# Minibinder substitutions against a PPOX class oxidoreductase

The target is a TIGR03618 family F420-dependent PPOX class oxidoreductase from the Terrabacteria group.

Target sequence: MAYSAALEAFLAEPRNVMVAGIRKDGRPHLSPNWFFWDGERFYVSTTRKRVKYAIFRRDPRAELVVDDATGYRYVRVPATTEIREDVGANVSLFRAIREKHGRATPPDDQLAADLLADDRVLLVFTPTAPSSSWTSVGLT

Starting binder sequence: VMTIRQQSILSKARYVRLQLAELERQNGGGDPAARREFQDDIDEIAEEMDPEELELFMRLFAELQ

Folding the sequences together gives this model.
């Protein structure tokens, strides 16, 4: 339980997740992202014009690392990616990402309109292994 | 003594510095596709920041040379 509680606290703090995807030519693409962890999945907001949208549209395989900026504490999570295009149906998750990272958000109707105007989508990363098997360093 | 949110901004500044250094090592700045990908990643990072965070990012980025 202490291990699980430490991991949950680490993921709940406003840290980046480094998201790795597979480019068309097979080389990895890495980018730092704000995220929300709901105990089951990682959620990242992006727009359709971004490289990572095209990457995950083509190949859902992902690897995630959440670290503490020093690299001495981190968790690495293998995942598969789903893209959710309906921003209205997922407005609460977009809010959760933004508010975790310190952004004020408007009421649901306005937030949904803003997300649509920005051409936003939600990247949903589902771990492909249970949390007990994830690589975890310095989190105890 | 940085907050976790400030550490997140520092990590993004470090990421951008590393990607820029890699591009500069590659044939005087990398091929056009690599440069467009770098610019796309930077644009997305900047979009996430409010004015206060962007100011911190720019200061930390400058200090990391």
């Amino acid at each position: 339980m202490a291990y699980s509680a430490a991991l949950e606290a680490f993921l709940a703090e406003p840290r980046n997740v480094m998201v790795a995807g597979i480019r068309k030519d097979g080389r990895p693409h890495l980018s730092p992202n704000w995220f929300f962890w709901d105990g089951e999945r990682f959620y990242v907001s992006t727009t359709r014009k971004r490289v990572k949208y095209a990457i995950f549209r083509r190949d859902p395989r992902a690897e995630l690392v959440v670290d503490d900026a020093t690299g001495y504490r981190y968790v690495r999570v293998p995942a598969t990616t789903e893209i959710r295009e309906d921003v209205g149906a997922n407005v609460s998750l977009f809010r959760a990402i933004r508010e975790k990272h310190g952004r004020a958000t408007p009421p649901d109707d306005q937030l949904a309109a803003d997300l649509l105007a920005d051409d936003r989508v939600l990247l949903v990363f589902t771990p492909t292994a249970p949390s007990s098997s994830w690589t975890s360093v310095g989190l105890t | 003594v940085m907050t976790i949110r400030q550490q997140s901004i520092l990590s993004k500044a470090r990421y951008v510095r590393l990607q820029l250094a890699e591009l500069e090592r590659q044939n005087g700045g990398g091929d056009p596709a690599a440069r467009r990908e770098f610019q796309d990643d930077i644009d997305e990072i900047a979009e996430e920041m409010d004015p206060e965070e962007l100011e911190l990012f720019m200061r930390l980025f400058a200090e990391l040379q």

All structures and binding outcomes here are computed predictions, not measurements.

Mutant 1. p.Glu37Lys replaces a helix 2 glutamate that forms a salt bridge with target Arg23 and rests against target His29 and Val51. The predicted consequence is greatly weakened binding, so the starting design remains the current lead. No reliable pose emerges, probably because lysine turns an attraction to Arg23 into repulsion.

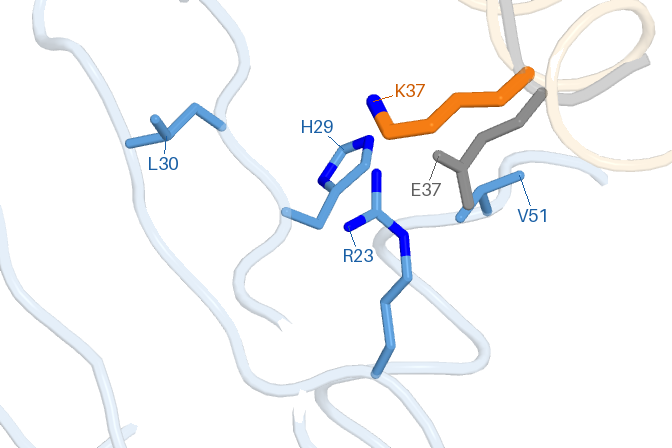
p.Glu37Lys overlaid on the earlier pose, with the old side chain gray, the new one orange, and target Arg23, His29, Leu30 and Val51 blue. Throughout, dashed lines are the polar contacts of just the one model drawn; the discussion ignores those that don't recur across predictions.

Mutant 2. p.Ile4Lys changes a helix 1 isoleucine lying against target Glu13, Pro14 and Arg15. The predicted outcome is a loss of affinity. Lysine brings a positive charge near Arg15, and contacts shift elsewhere, with hydrogen bonds to target Ala69 and His29 lost. Poorer nonpolar packing, perhaps compounded by repulsion, is the likely cause.

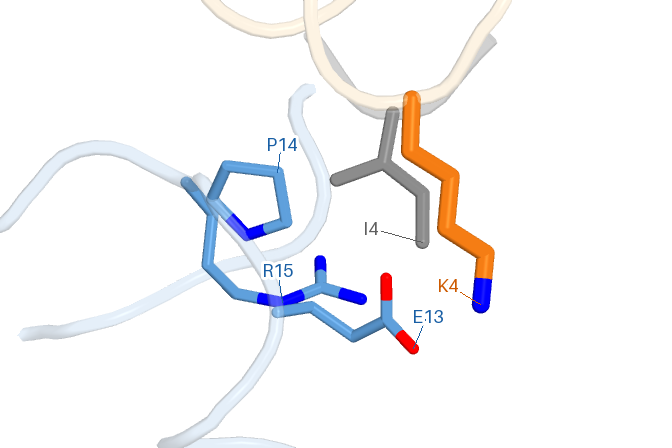
p.Ile4Lys beside target Glu13, Pro14 and Arg15.

Mutant 3. p.Asp43Leu replaces a helix 2 aspartate that only grazes target Arg50. As modeled, it appears to impair binding. The binder cannot be placed with confidence, and an acid may suit this positively charged neighborhood better than a hydrocarbon.

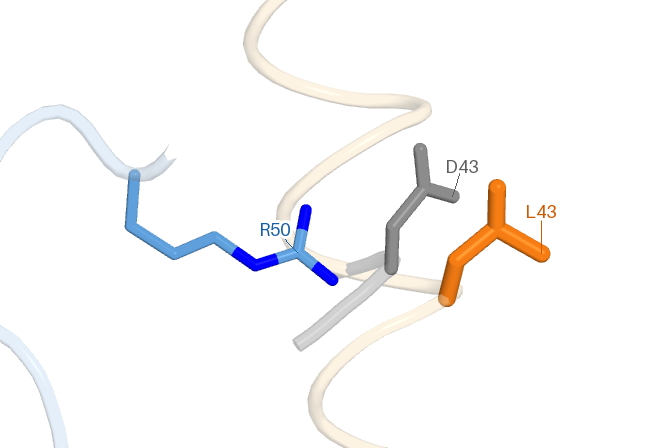
p.Asp43Leu beside target Arg50.

Mutant 4. p.Asp43Glu lengthens the same acid near target Arg50. The substitution is predicted to leave binding about as it is, and is not kept. Glutamate reaches Arg50 to form a salt bridge, but binder Arg14 and Glu37 lose contacts with target Ala69 and His29, respectively, which may cancel the benefit.

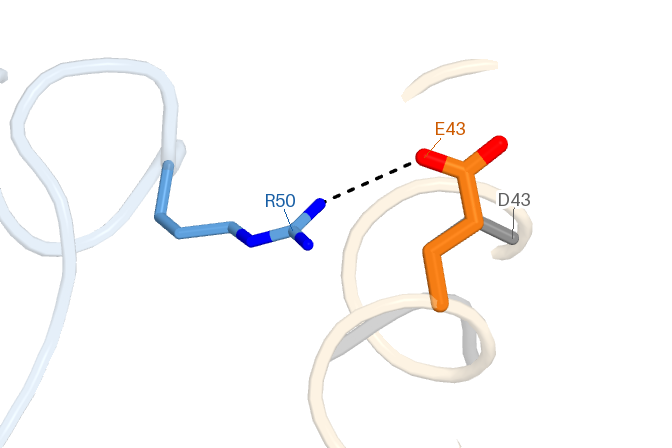
p.Asp43Glu beside target Arg50.

Mutant 5. p.Ser8Trp replaces a helix 1 serine that hydrogen-bonds to target Asn16 through both backbone and side chain. Predicted target engagement is sharply reduced relative to the current lead. No dependable pose is found, suggesting that this close approach leaves no room for an indole ring.

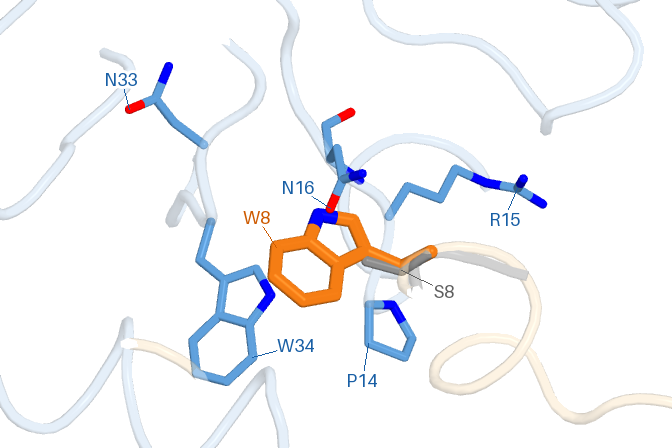
p.Ser8Trp overlaid on the earlier pose, near target Arg15, Asn16 and Trp34.

Mutant 6. p.Arg5Glu reverses a helix 1 charge in marginal contact with target Pro14, His101 and Gly102. The computed consequence is preserved binding, and the current lead stays. Glutamate just brushes Pro14, while binder Gln7 gains a hydrogen bond to target Arg15. Charge at position 5 seems to matter little in this design.

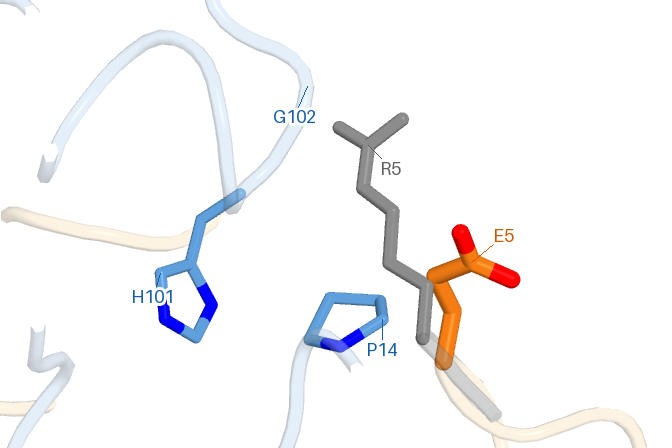
p.Arg5Glu with target Pro14, His101 and Gly102.

Mutant 7. p.Glu44Asp shortens a helix 2 acid that hydrogen-bonds to target Thr46, lies against target Arg50 and pairs with target Lys52. The predicted outcome is a gain of affinity, and this mutant becomes the current lead. Aspartate keeps the Arg50 and Lys52 contacts but releases Thr46. Binder Ser8 trades its side-chain bond to target Asn16 for one to target Trp34 and meets target Arg15. Binder Ile9 also reaches Trp34, while binder Arg14 loses its bond to target Ala69. The shorter acid may let helix 1 settle more favorably.

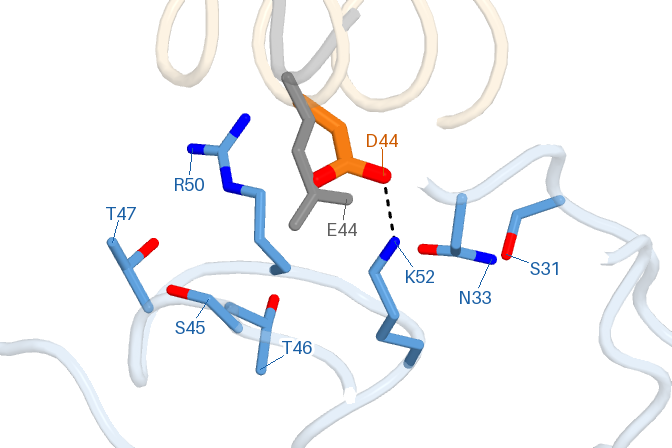
p.Glu44Asp with target Thr46, Arg50 and Lys52.

Mutant 8. p.Ile4Val trims the helix 1 side chain resting on target Glu13, Pro14 and Arg15. In the model it appears to leave binding unaffected, and it is not adopted. Valine retains all three contacts, so a smaller branched hydrocarbon seems sufficient.

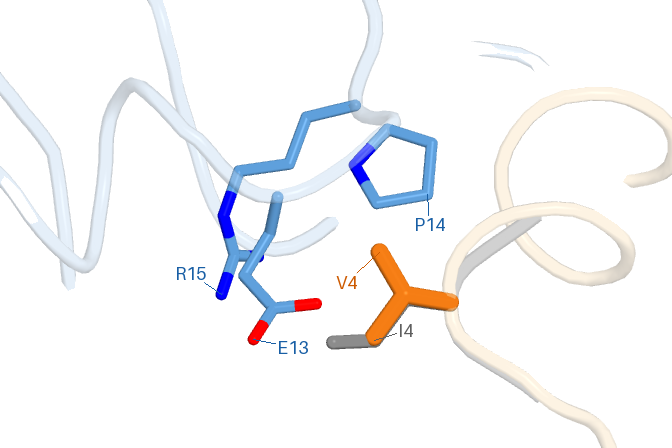
p.Ile4Val beside target Glu13, Pro14 and Arg15.

Mutant 9. p.Lys12Gln replaces a helix 1 lysine that lies along target Asn16, Pro32, Asn33 and Trp34. The substitution is predicted to weaken binding greatly. The pose becomes uncertain, possibly because the shorter, neutral glutamine cannot cover the surface that lysine spans.

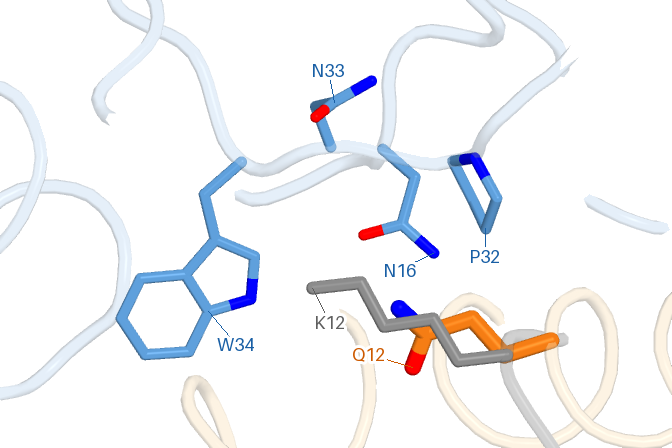
p.Lys12Gln with target Asn16, Pro32, Asn33 and Trp34.

Mutant 10. p.Asp44Arg changes the helix 2 aspartate that touches target Arg50 and pairs with target Lys52. Modeled engagement falls far below that of the current lead. There is no trustworthy pose, and a bulky cation is probably repelled by both basic neighbors.

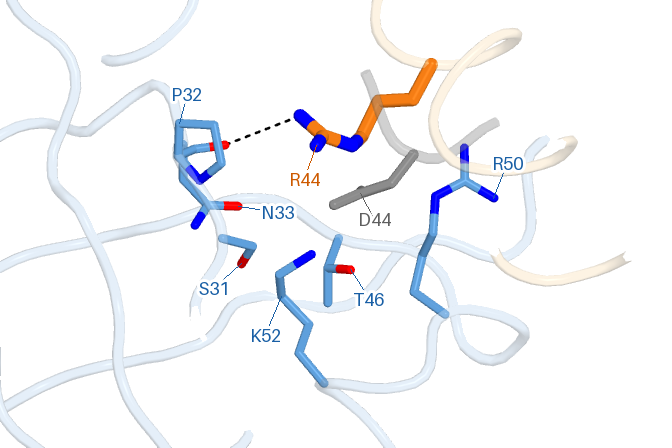
p.Asp44Arg with target Thr46, Arg50 and Lys52.

Mutant 11. p.Gln7Trp enlarges a helix 1 residue that only skims target Ala69. The predicted consequence is much weaker binding. The model cannot settle on a placement. Glutamine's sparse contacts do not explain this, although tryptophan might crowd the target loop.

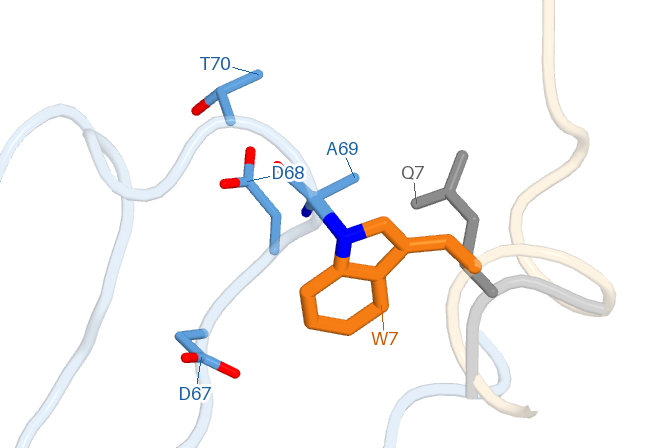
p.Gln7Trp with target Asp67, Asp68, Ala69 and Thr70.

Mutant 12. p.Asp41Tyr replaces a helix 2 aspartate that scarcely reaches target His29. The predicted outcome is higher affinity, and the substitution joins p.Glu44Asp in the current lead. Tyrosine packs against His29, binder Tyr15 gains packing with target Leu30, and binder Glu47 takes over from binder Asp40 in packing against target Arg50. The ring plausibly fills space that aspartate leaves empty.

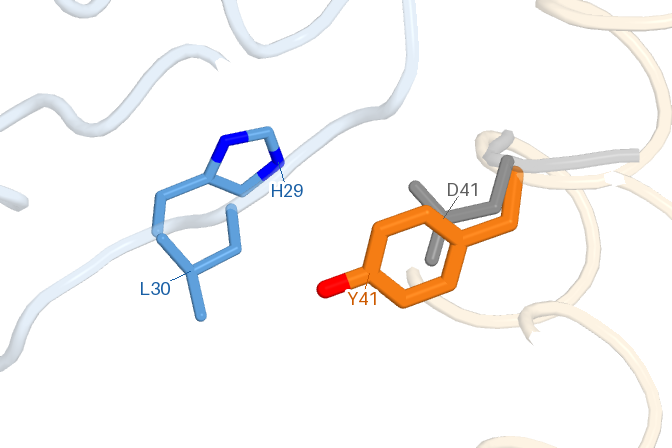
p.Asp41Tyr beside target His29 and Leu30.

Mutant 13. p.Glu48Gln neutralizes a helix 2 glutamate that rests on target Trp34, pairs with target Arg120 and hydrogen-bonds through its backbone to target Arg103. As modeled, it appears to impair binding severely. No convincing pose results. Since the two side chains are similar in size, the lost charge is the likely cause.

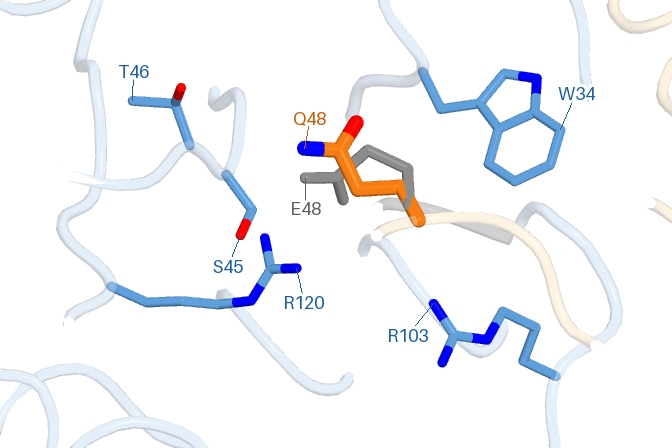
p.Glu48Gln overlaid on the earlier pose, near target Trp34, Arg103 and Arg120.

Mutant 14. p.Ile4Asp puts an acid where the helix 1 isoleucine meets target Glu13, Pro14 and Arg15. The substitution is expected to weaken binding greatly. The binder has no reliable placement. With both charges disfavored and valine tolerated, this patch seems to call for nonpolar packing.

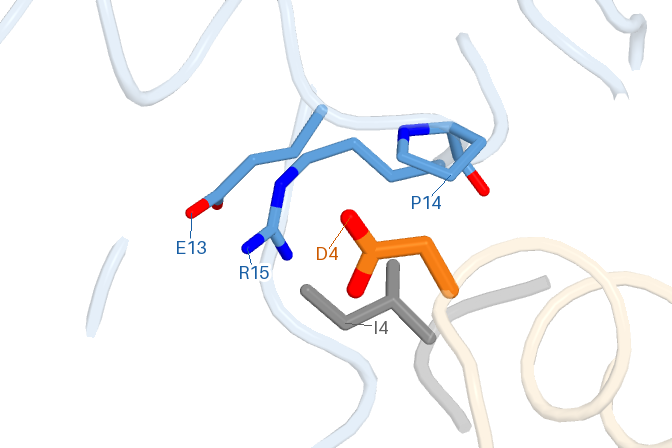
p.Ile4Asp overlaid on the earlier pose, beside target Glu13, Pro14 and Arg15.

Mutant 15. p.Asp40Asn neutralizes a helix 2 aspartate that pairs with target Arg50, touches target Val51 and hydrogen-bonds to its backbone. Predicted engagement is greatly reduced relative to the current lead. Asparagine instead contacts target Lys49 and bonds to its backbone. Binder Glu37 leaves target Arg23 for Arg50 and Val51, and binder Ile9 loses target Trp34. Removing the charge apparently lets helix 2 slip out of register.

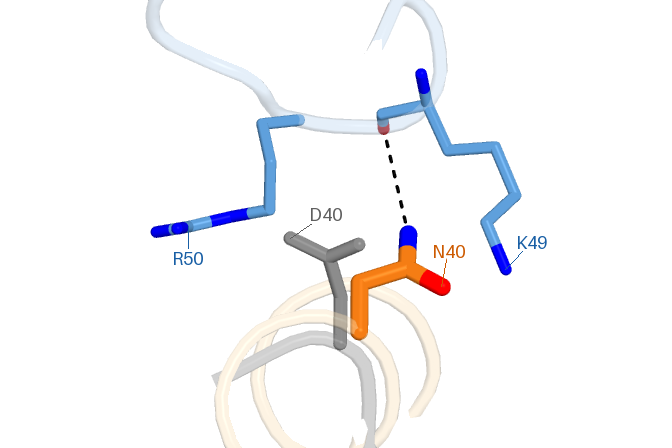
p.Asp40Asn with the old binder overlaid on the new pose, beside target Lys49 and Arg50.

Mutant 16. p.Glu37Arg replaces the helix 2 glutamate paired with target Arg23. The computed consequence is greatly weakened binding. As with lysine here, no credible pose emerges, which again suggests that Arg23 needs an acidic partner.

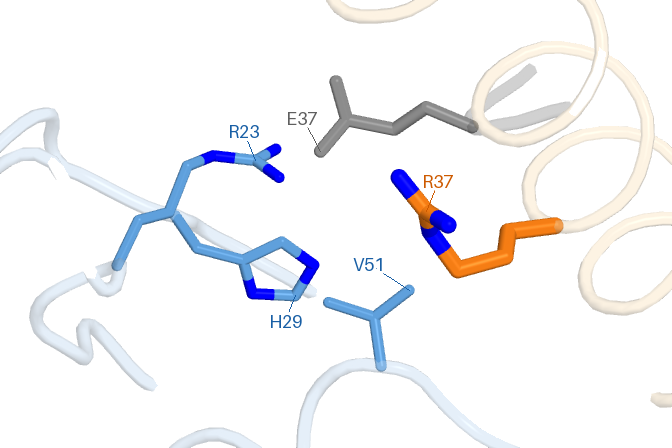
p.Glu37Arg with target Arg23, His29 and Val51.

Mutant 17. p.Ser8Asn enlarges the helix 1 serine, which now touches target Arg15 and hydrogen-bonds to target Trp34 and, through its backbone, target Asn16. The predicted outcome is a large loss of affinity. The pose is unresolved, as with tryptophan, so even a modest increase in size may be too much.

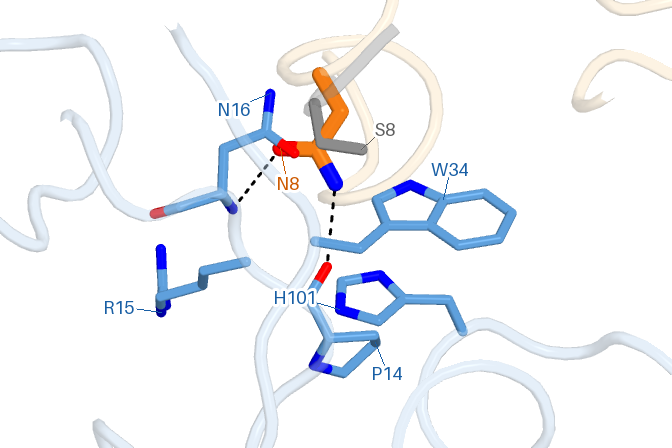
p.Ser8Asn with target Arg15, Asn16 and Trp34.

Mutant 18. p.Glu53Gln neutralizes a helix 3 glutamate lying against target Trp34. As modeled, it appears to enhance binding, and it is carried forward. Glutamine keeps the Trp34 contact and hydrogen-bonds to the backbone of target His101. Binder Arg5 shifts its bonding from that backbone to those of target Glu99 and Lys100, while binder Tyr15 loses some packing. The amide probably helps by donating a hydrogen bond, which a carboxylate cannot do.

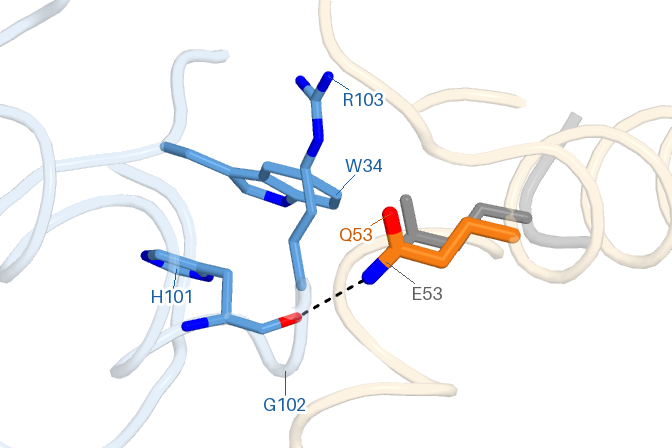
p.Glu53Gln with target Trp34, His101, Gly102 and Arg103.

The best design combines p.Asp41Tyr, p.Glu44Asp and p.Glu53Gln. It is predicted to bind far better than the starting design, with a confidently modeled interface.

Final binder sequence: VMTIRQQSILSKARYVRLQLAELERQNGGGDPAARREFQDYIDDIAEEMDPEQLELFMRLFAELQ

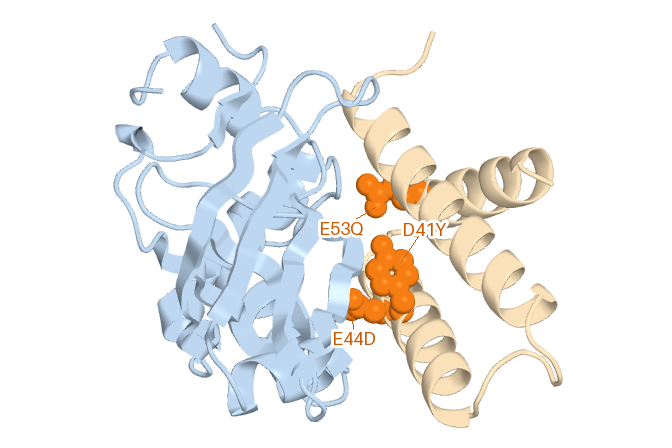
The final complex, with the target pale blue, the binder pale orange and the side chains that differ from the start as orange spheres.

The predictions favor a binder whose helix 2 presents acids to the target's basic residues: Glu37 to target Arg23, Asp40 to target Arg50, the short Asp44 to target Lys52, and Glu48 near target Arg103 and Arg120. They also favor tyrosine at binder position 41, which ends up against target Ser31 and Pro32, and an amide at position 53, beside target Trp34 and His101. On helix 1, they favor a branched nonpolar residue at 4, a small serine at 8 and a long lysine at 12. Binder Arg5, Ile9 and Tyr15 add contacts, though the last two are untested by substitution. The changes predicted to hurt are positive charge at 37 or 44, neutral amides at 12, 40 or 48, either charge at 4, larger residues at 8, tryptophan at 7 and leucine at 43.